# Fitting a minibinder to a mixed polar and apolar site on catalase

This site on Actinoplanes catalase sets methionine and aromatic side chains among acidic residues, arginines and exposed strand backbone. A binder must cover the apolar surface while compensating polar groups for the water they lose. The candidate is a 94-residue minibinder. All structures and binding outcomes here are computational predictions, not experimental measurements.

Target sequence: MITCVVHYTIDPSKIEAFERFAREWMRLVTAHGGIHHGYFLPAEGASDKAEALFSFESMAAYERYRTLFGVDAEFVAADRIREESGCVLRYDRTFMRPLLPNG

Starting binder sequence: GKRVDLRVDKIPDDDGKLFLLIRWRVTDTETGESYSVALLMSAIESKEELTEALRLDGFDPADATDEVVSAIRELGELVEALPVGSVEEATVRL

Predicted structure:
Amino acid sequence: MITCVVHYTIDPSKIEAFERFAREWMRLVTAHGGIHHGYFLPAEGASDKAEALFSFESMAAYERYRTLFGVDAEFVAADRIREESGCVLRYDRTFMRPLLPNG
Amino acid sequence: GKRVDLRVDKIPDDDGKLFLLIRWRVTDTETGESYSVALLMSAIESKEELTEALRLDGFDPADATDEVVSAIRELGELVEALPVGSVEEATVRL
């Protein structure tokens, strides 16, 4: 199992658009064989940082999910929310081995 | 200007299938601010395929120059000729 970790810097004035993007992306990851662990939004502290974590059972499963970007109509529509609103200023992505409480 | 630090690792999945973990860190040398991205691919078959993968990830197109894409492909070719767990690195100035 492999976990994708995304660190976002967002425009705080566009948090509602970011939430719409995140809700669609969580649904699409789940629909395509992923386990989404959630988006974590600003509460106290920095107003412009968010985190997202999701996993696939294998690197091959992640690679298949990646082939849908720019091609699948639902992924394109979800990404358009991000692009048109400008809610994401930049992001960083890393891959991690999960260690989960239920094993 | 910007500095792009590149790293390519040859890593096994749980079933032993081999993947390239492509990591890129872009640092603005004036401000010290940086961002990093990681791509996970089973192979790099062409510069066009790699360029498209980077663009579909929503990277700043200005940072994904032909020089950067060529360097990643060269590192990938070097690593593919080496044992599992091998790492190759390079730096590109923009």

Catalase residues are always marked "target"; all others belong to the binder. Each mutant is compared with the parent, the best design up to that point.

## 1. I11Q, D13A, Y35R, A53K

I11 and D13 lie against target M59, and D13 also meets target S58 and hydrogen-bonds to the target M59 backbone. Y35 grazes target R90 and D92, while the A53 backbone bonds to target R66. The calculation strongly disfavors this mutant and finds no reliable placement for it. Poorer coverage of the methionine may contribute.

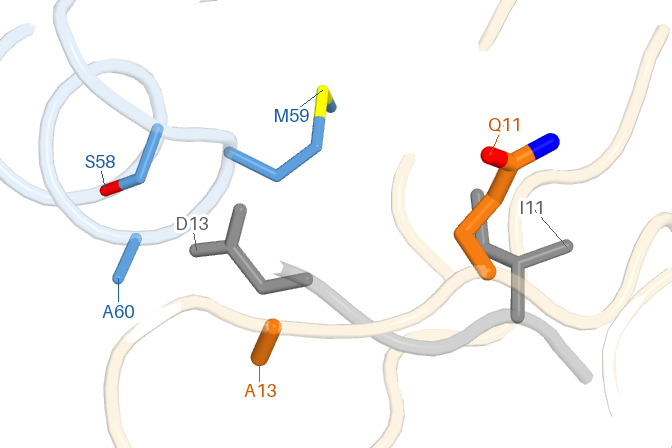
D13A and I11Q near target S58, M59 and A60, with old side chains gray, new ones orange and target residues blue. Here and below, any dashes link polar atoms that lie close in one sampled model; only those that persist from model to model count as bonds in the text.

## 2. F19I, S36N, L40M, G58L

F19 covers target M59, A60 and E63, and L40 sits against target M59, Y62 and F95. The S36 backbone hydrogen-bonds to target D92 and R93, and that of G58 to target Y91. The set is strongly disfavored, with no dependable complex predicted. Reshaped apolar contacts or the loss of a flexible loop glycine could be responsible.

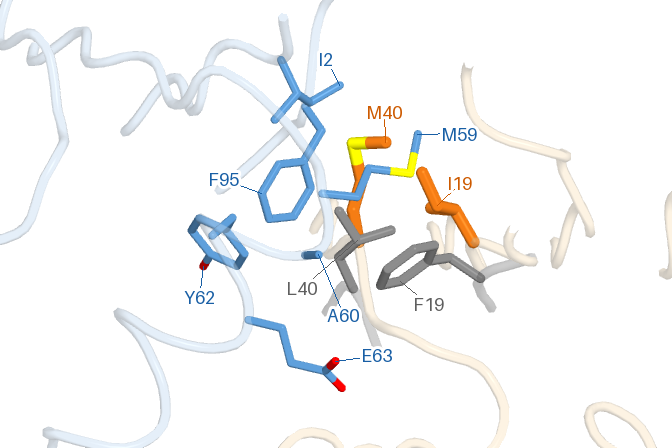
L40M and F19I, laid onto the parent's pose, with target I2, M59, A60, Y62, E63 and F95.

## 3. D13L, Y35Q, A53Y, F59Y

D13 contacts target S58 and M59, and the A53 backbone bonds to target R66. Y35 skims target R90 and D92, as F59 does target R93. This combination is heavily disfavored by the calculation, and its docking is uncertain. Leucine cannot replace aspartate's side-chain hydrogen bond, and a tyrosine at 53 may crowd the interface.

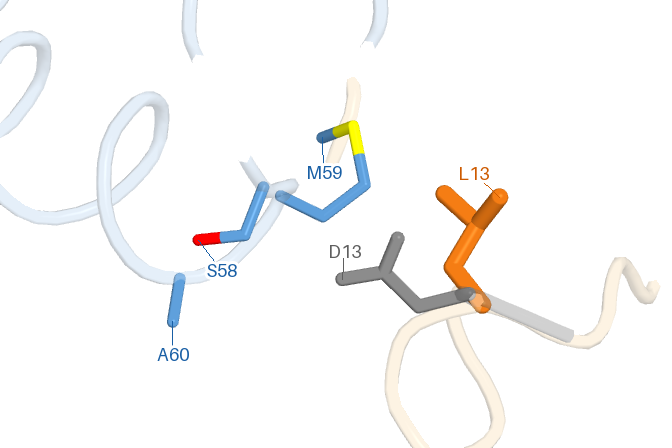
D13L beside target S58, M59 and A60.

## 4. K17V, L39M, E45R

K17 in strand 2 and E45 in a loop have no lasting target contact, while L39 in strand 3 brushes target R66 and F95. The calculation favors the mutant, which becomes the parent.

R45 forms a salt bridge with target E63. V17 stays off the target, M39 only grazes target R93 and F95, and the A53 bond to target R66 disappears. Reversing the charge near a target glutamate is the likeliest benefit, although that substitution is not tested alone.

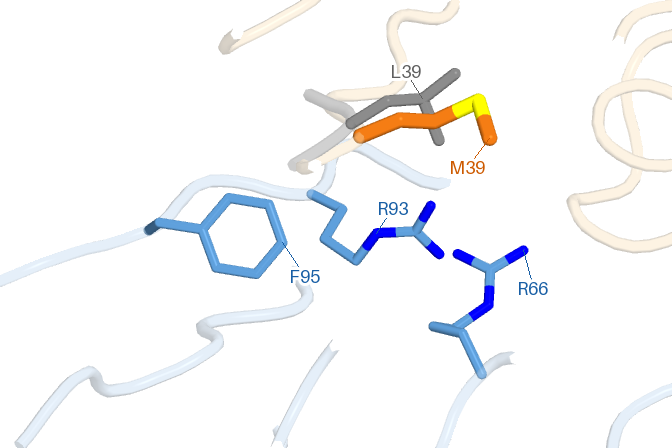
L39M with target R66, R93 and F95.

## 5. R25I, E33M, V37I

R25 and E33 are strand residues without persistent target contacts, and V37 lightly meets target Y91 and R93. The result is strongly disfavored, leaving the binder without a trustworthy position. The contacts do not explain this; exchanging charged residues for apolar ones might disturb the binder's own sheet.

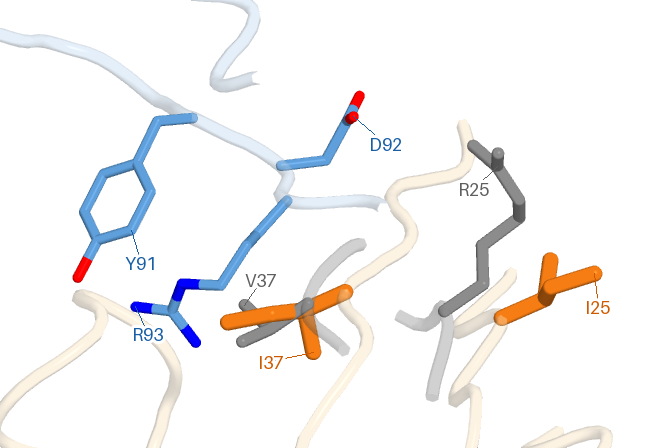
V37I and R25I with target Y91, D92 and R93.

## 6. F19Y, A38S, R73V

F19 rests on target M59, A60 and E63. A38 touches target F95 and bonds through its backbone to target R93, while R73 in helix 2 has no regular partner on the target. The calculation disfavors these substitutions by a wide margin.

Y19 and S38 add hydrogen bonds to the backbones of target A60 and R93, respectively, and V73 stays unengaged. However, Y19 retains only target M59 as a packing partner, and D13 loses target S58. The added bonds may not repay the lost packing and the cost of desolvating hydroxyls.

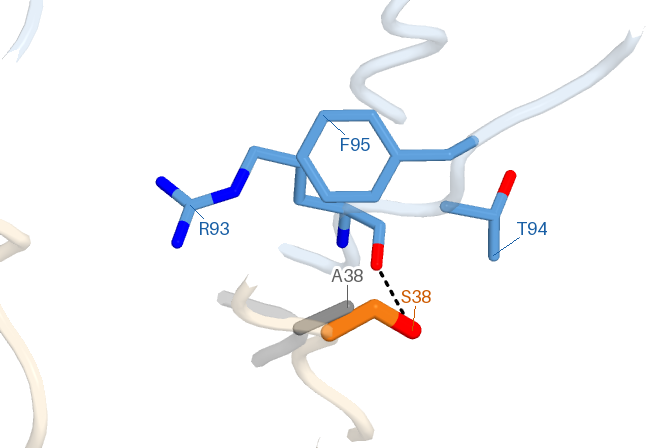
A38S alongside target R93, T94 and F95.

## 7. L21V, M39L, L40A

L40 nestles among target M59, Y62 and F95. L21 makes glancing contact with target F95, and M39 with target R93 and F95. The mutant is strongly disfavored and yields no credible binding arrangement. Alanine at 40 probably leaves the apolar patch underfilled, and a shorter residue at 21 may compound this.

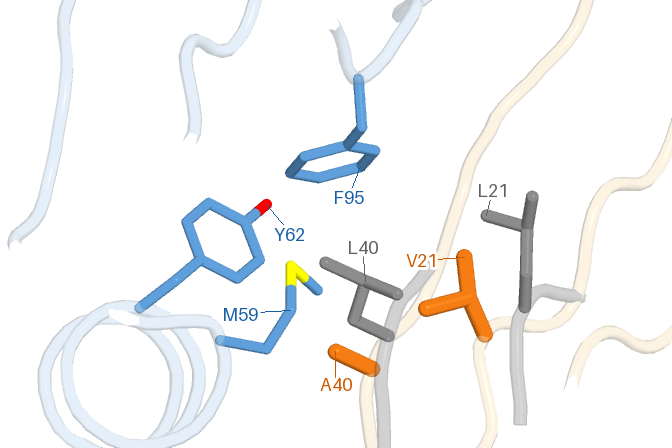
L40A and L21V near target M59, Y62 and F95.

## 8. L18V, R23N, V37N, M39L

L18 and R23 in strand 2 do not consistently reach the target. V37 skims target Y91 and R93, and M39, here returning to leucine, skims target R93 and F95. This mutant is favored by the calculation, and all its substitutions carry forward.

N37 lies against target D92 and R93 and hydrogen-bonds to the latter's backbone. V18 and N23 remain unengaged, and L39 brushes target R66. The A53 and L56 backbones gain bonds to target R66 and Y91, respectively. In exchange, S36 loses its bonds to target D92 and R93, and A38 loses its backbone-to-backbone pairing with target R93. An amide plausibly suits this exposed strand better than valine does, though its contribution is not isolated.

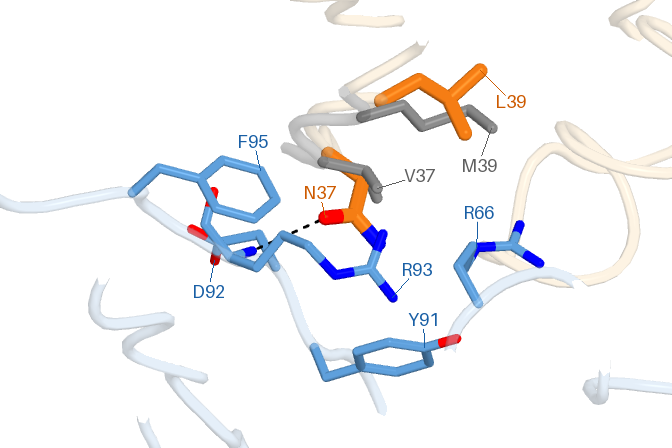
V37N and M39L with target R66, Y91, D92, R93 and F95.

## 9. D13P, S36R, L40I

D13 engages target S58 and M59, S36 now only grazes target Y91 and D92, and L40 contacts target M59, Y62 and F95. The calculation strongly disfavors the change.

R36 gains a salt bridge with target D92 and a bond to the target R93 backbone, but P13 disengages and I40 loses target Y62. D14 shifts from target M1 to target S58 and M59. The new polar contacts apparently cannot offset a proline in strand 1, altered branching at 40, or both.

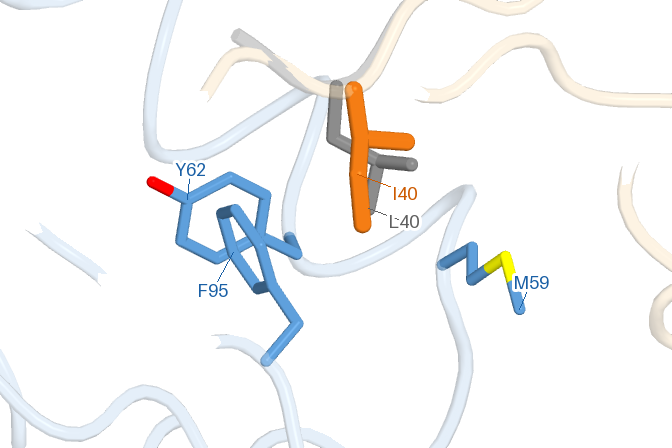
L40I beside target M59, Y62 and F95.

## 10. N37D

N37 sits against target D92 and R93, bonding to the latter's backbone. The substitution is disfavored by the calculation. D37 keeps that bond and gains a salt bridge with target R93, but the remaining A38 backbone bond to that arginine is lost. This loss, or a negative charge beside target D92, may outweigh the new ion pair.

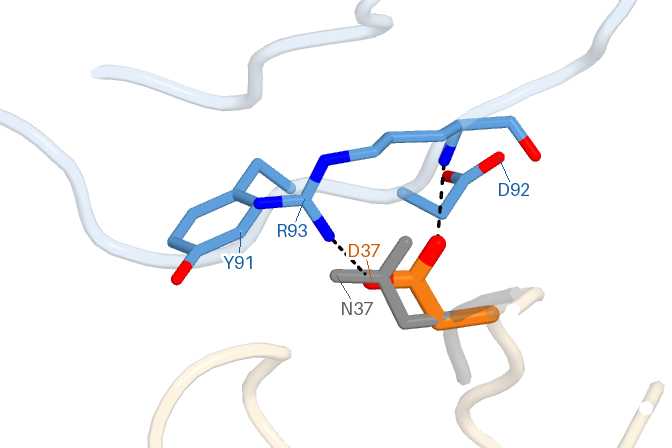
N37D with target Y91, D92 and R93.

## 11. D14E, A38L, L56N

D14 bonds to the target M1 backbone, and A38 contacts target R93. L56 leans on target F69 while its backbone bonds to target Y91. Together the substitutions are strongly disfavored.

E14 and L38 preserve their contacts, whereas N56 keeps only the backbone bond. D13 loses target S58 and its bond to target M59, and A53 releases target R66. Taking an apolar partner away from target F69 is a plausible cost.

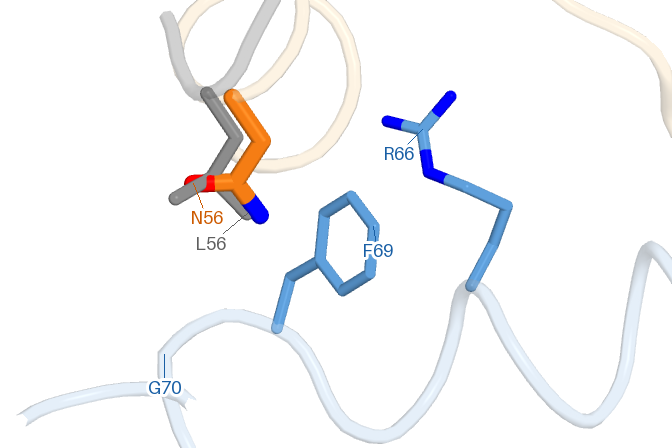
L56N near target R66, F69 and G70.

## 12. L21I, S34T, N37D, A38W

L21 contacts target F95, and S34 brushes target R90. N37 meets target D92 and R93, and A38 also adjoins target R93. The calculation heavily disfavors this mutant and cannot place it reliably. N37D is already unfavorable alone, and tryptophan may be too bulky so close to the target strand.

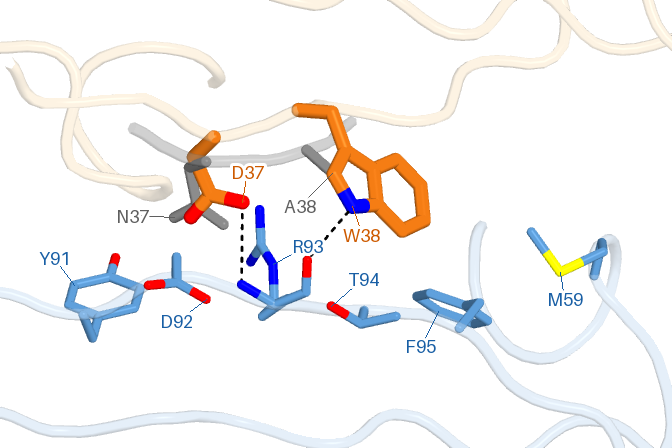
A38W and N37D with target M59, Y91, D92, R93, T94 and F95.

## 13. F19H, A38D, L39Q

F19 spans target M59, A60 and E63, A38 bonds to target R93, and L39 lightly touches target R66. The set is strongly disfavored, and no convincing complex emerges. Making all these positions polar probably weakens packing, either against the target or within the binder.

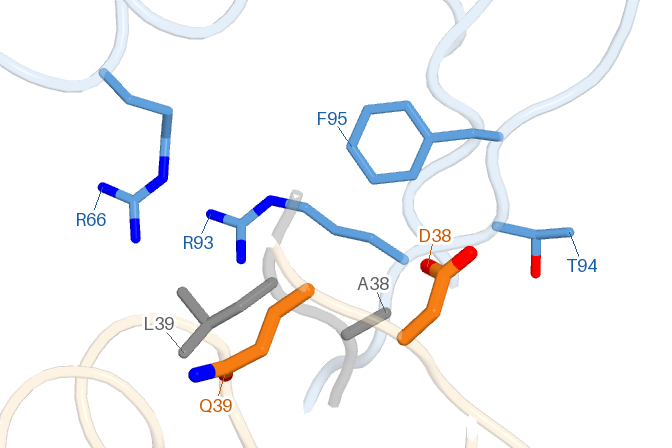
A38D and L39Q near target R66, R93, T94 and F95.

## 14. L40W

L40 occupies the patch formed by target M59, Y62 and F95. Tryptophan is strongly disfavored by the calculation. This substitution alone removes any well-defined docking, which suggests that the indole ring is too large for the space leucine fills.

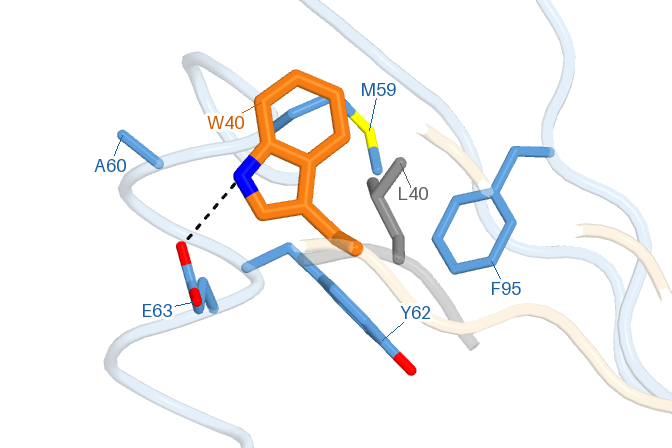
L40W with target M59, A60, Y62, E63 and F95.

## 15. L78R

L78 lies in helix 2, without sustained target contact. The calculation favors arginine, and this mutant becomes the parent. R78 also stays clear of the target, so direct contacts offer no explanation. An effect on the binder's fold or overall charge is possible.

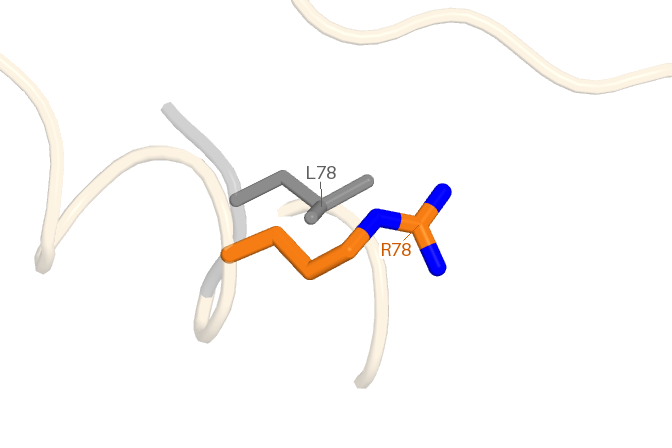
L78R, with no target residue close enough to be drawn.

## 16. K2R, A38S, L56R, A62D

K2 and A62 have no stable target partners, and the A38 backbone bonds to target R93. L56 covers target F69 and G70 and bonds through its backbone to target Y91. The mutant is disfavored by a large margin.

R2 and D62 remain unengaged, while S38 and D13 gain bonds to the backbones of target R93 and A60, respectively. R56 retains only target F69, and A53 loses target R66. As with L56N, a polar replacement may unsettle helix 1, though neither is tested alone.

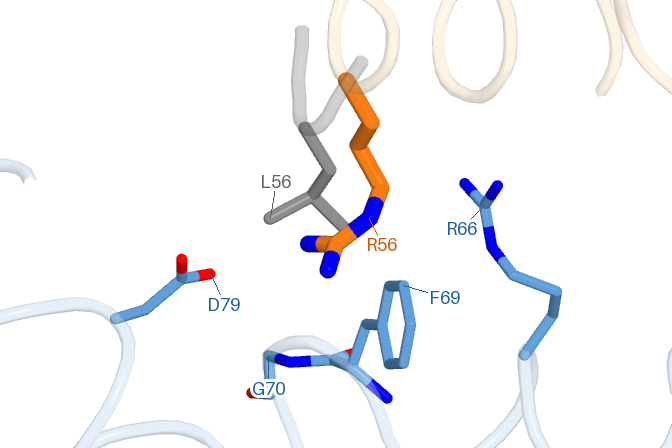
L56R with target R66, F69, G70 and D79.

## 17. N37D

In the parent that now carries R78, N37 touches target D92 and bonds to the target R93 backbone. Here the calculation strongly disfavors aspartate. D37 adds packing and a salt bridge with target R93, but the backbone bonds from A38 to target R93 and from A53 to target R66 vanish. Again, the charge seems to come at the expense of other interface bonds.

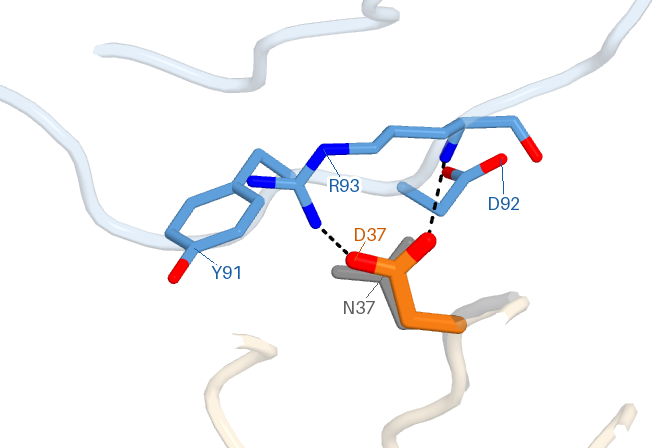
N37D beside target Y91, D92 and R93.

## 18. L21I

L21 reaches from strand 2 to target F95. Its isomer is disfavored by the calculation. I21 makes no lasting target contact, probably because branching nearer the backbone puts less of the side chain against the ring.

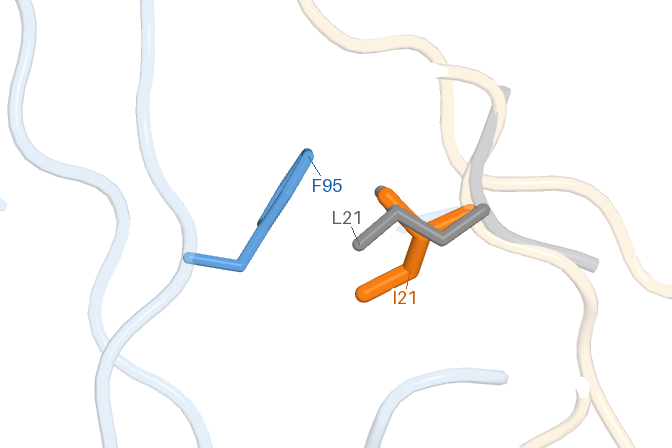
L21I with target F95.

## 19. I11M, D14Y, N37Q, L40F

I11 touches target M59, D14 bonds to target M1, N37 engages target D92 and R93, and L40 meets target M59, Y62 and F95. The calculation strongly disfavors the mutant, leaving its placement unresolved. Crowding by F40 would agree with the L40W result, but the other enlarged side chains could also contribute.

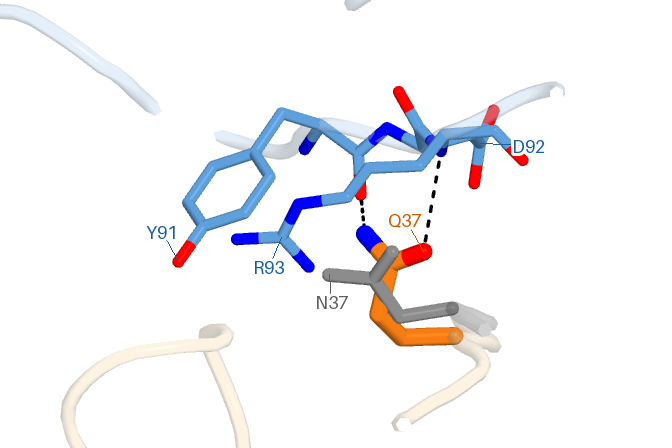
N37Q near target Y91, D92 and R93.

## The resulting design and the target's preferences

The best design is mutant 15, which carries K17V, L18V, R23N, V37N, E45R and L78R. The calculation strongly favors it over the start and predicts its interface with confidence.

Final binder sequence: GKRVDLRVDKIPDDDGVVFLLINWRVTDTETGESYSNALLMSAIRSKEELTEALRLDGFDPADATDEVVSAIRELGERVEALPVGSVEEATVRL

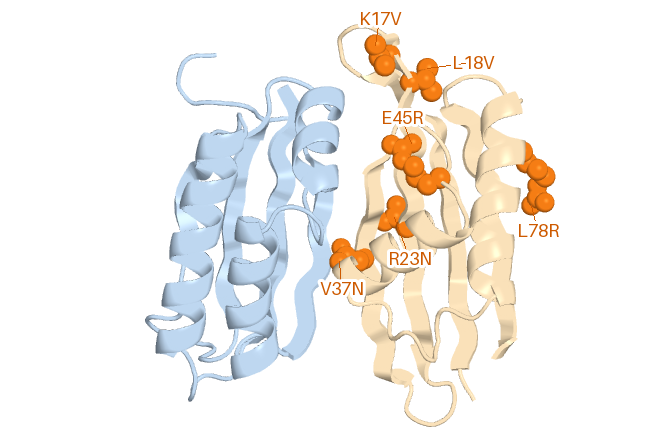
The whole final complex, with the target pale blue, the binder pale orange and side chains that differ from the start as orange spheres.

The predictions favor closely fitted apolar side chains over target M59, Y62 and F95, supplied by I11, F19, L21 and L40. Single substitutions support leucine over isoleucine at 21 and over tryptophan at 40. Evidence for I11 and F19, and for L56 against target F69, comes only from combined changes.

Around this core, the favored designs place a neutral asparagine at 37 against the target strand, keep alanine at 38, and offer R45 to target E63. D13 and D14 bond to the backbones of target M59 and M1, and the A53 backbone bonds to target R66. S42 bonds to target E63 and D57 pairs with target R66 and R93, although neither is varied.

The predictions argue against aspartate at 37, against resizing or rebranching the core leucines and, less directly, against polar replacements at 19, 38 and 56. They favor preserving existing packing and backbone bonds over adding a salt bridge that disrupts the core or the contacts along the target strand.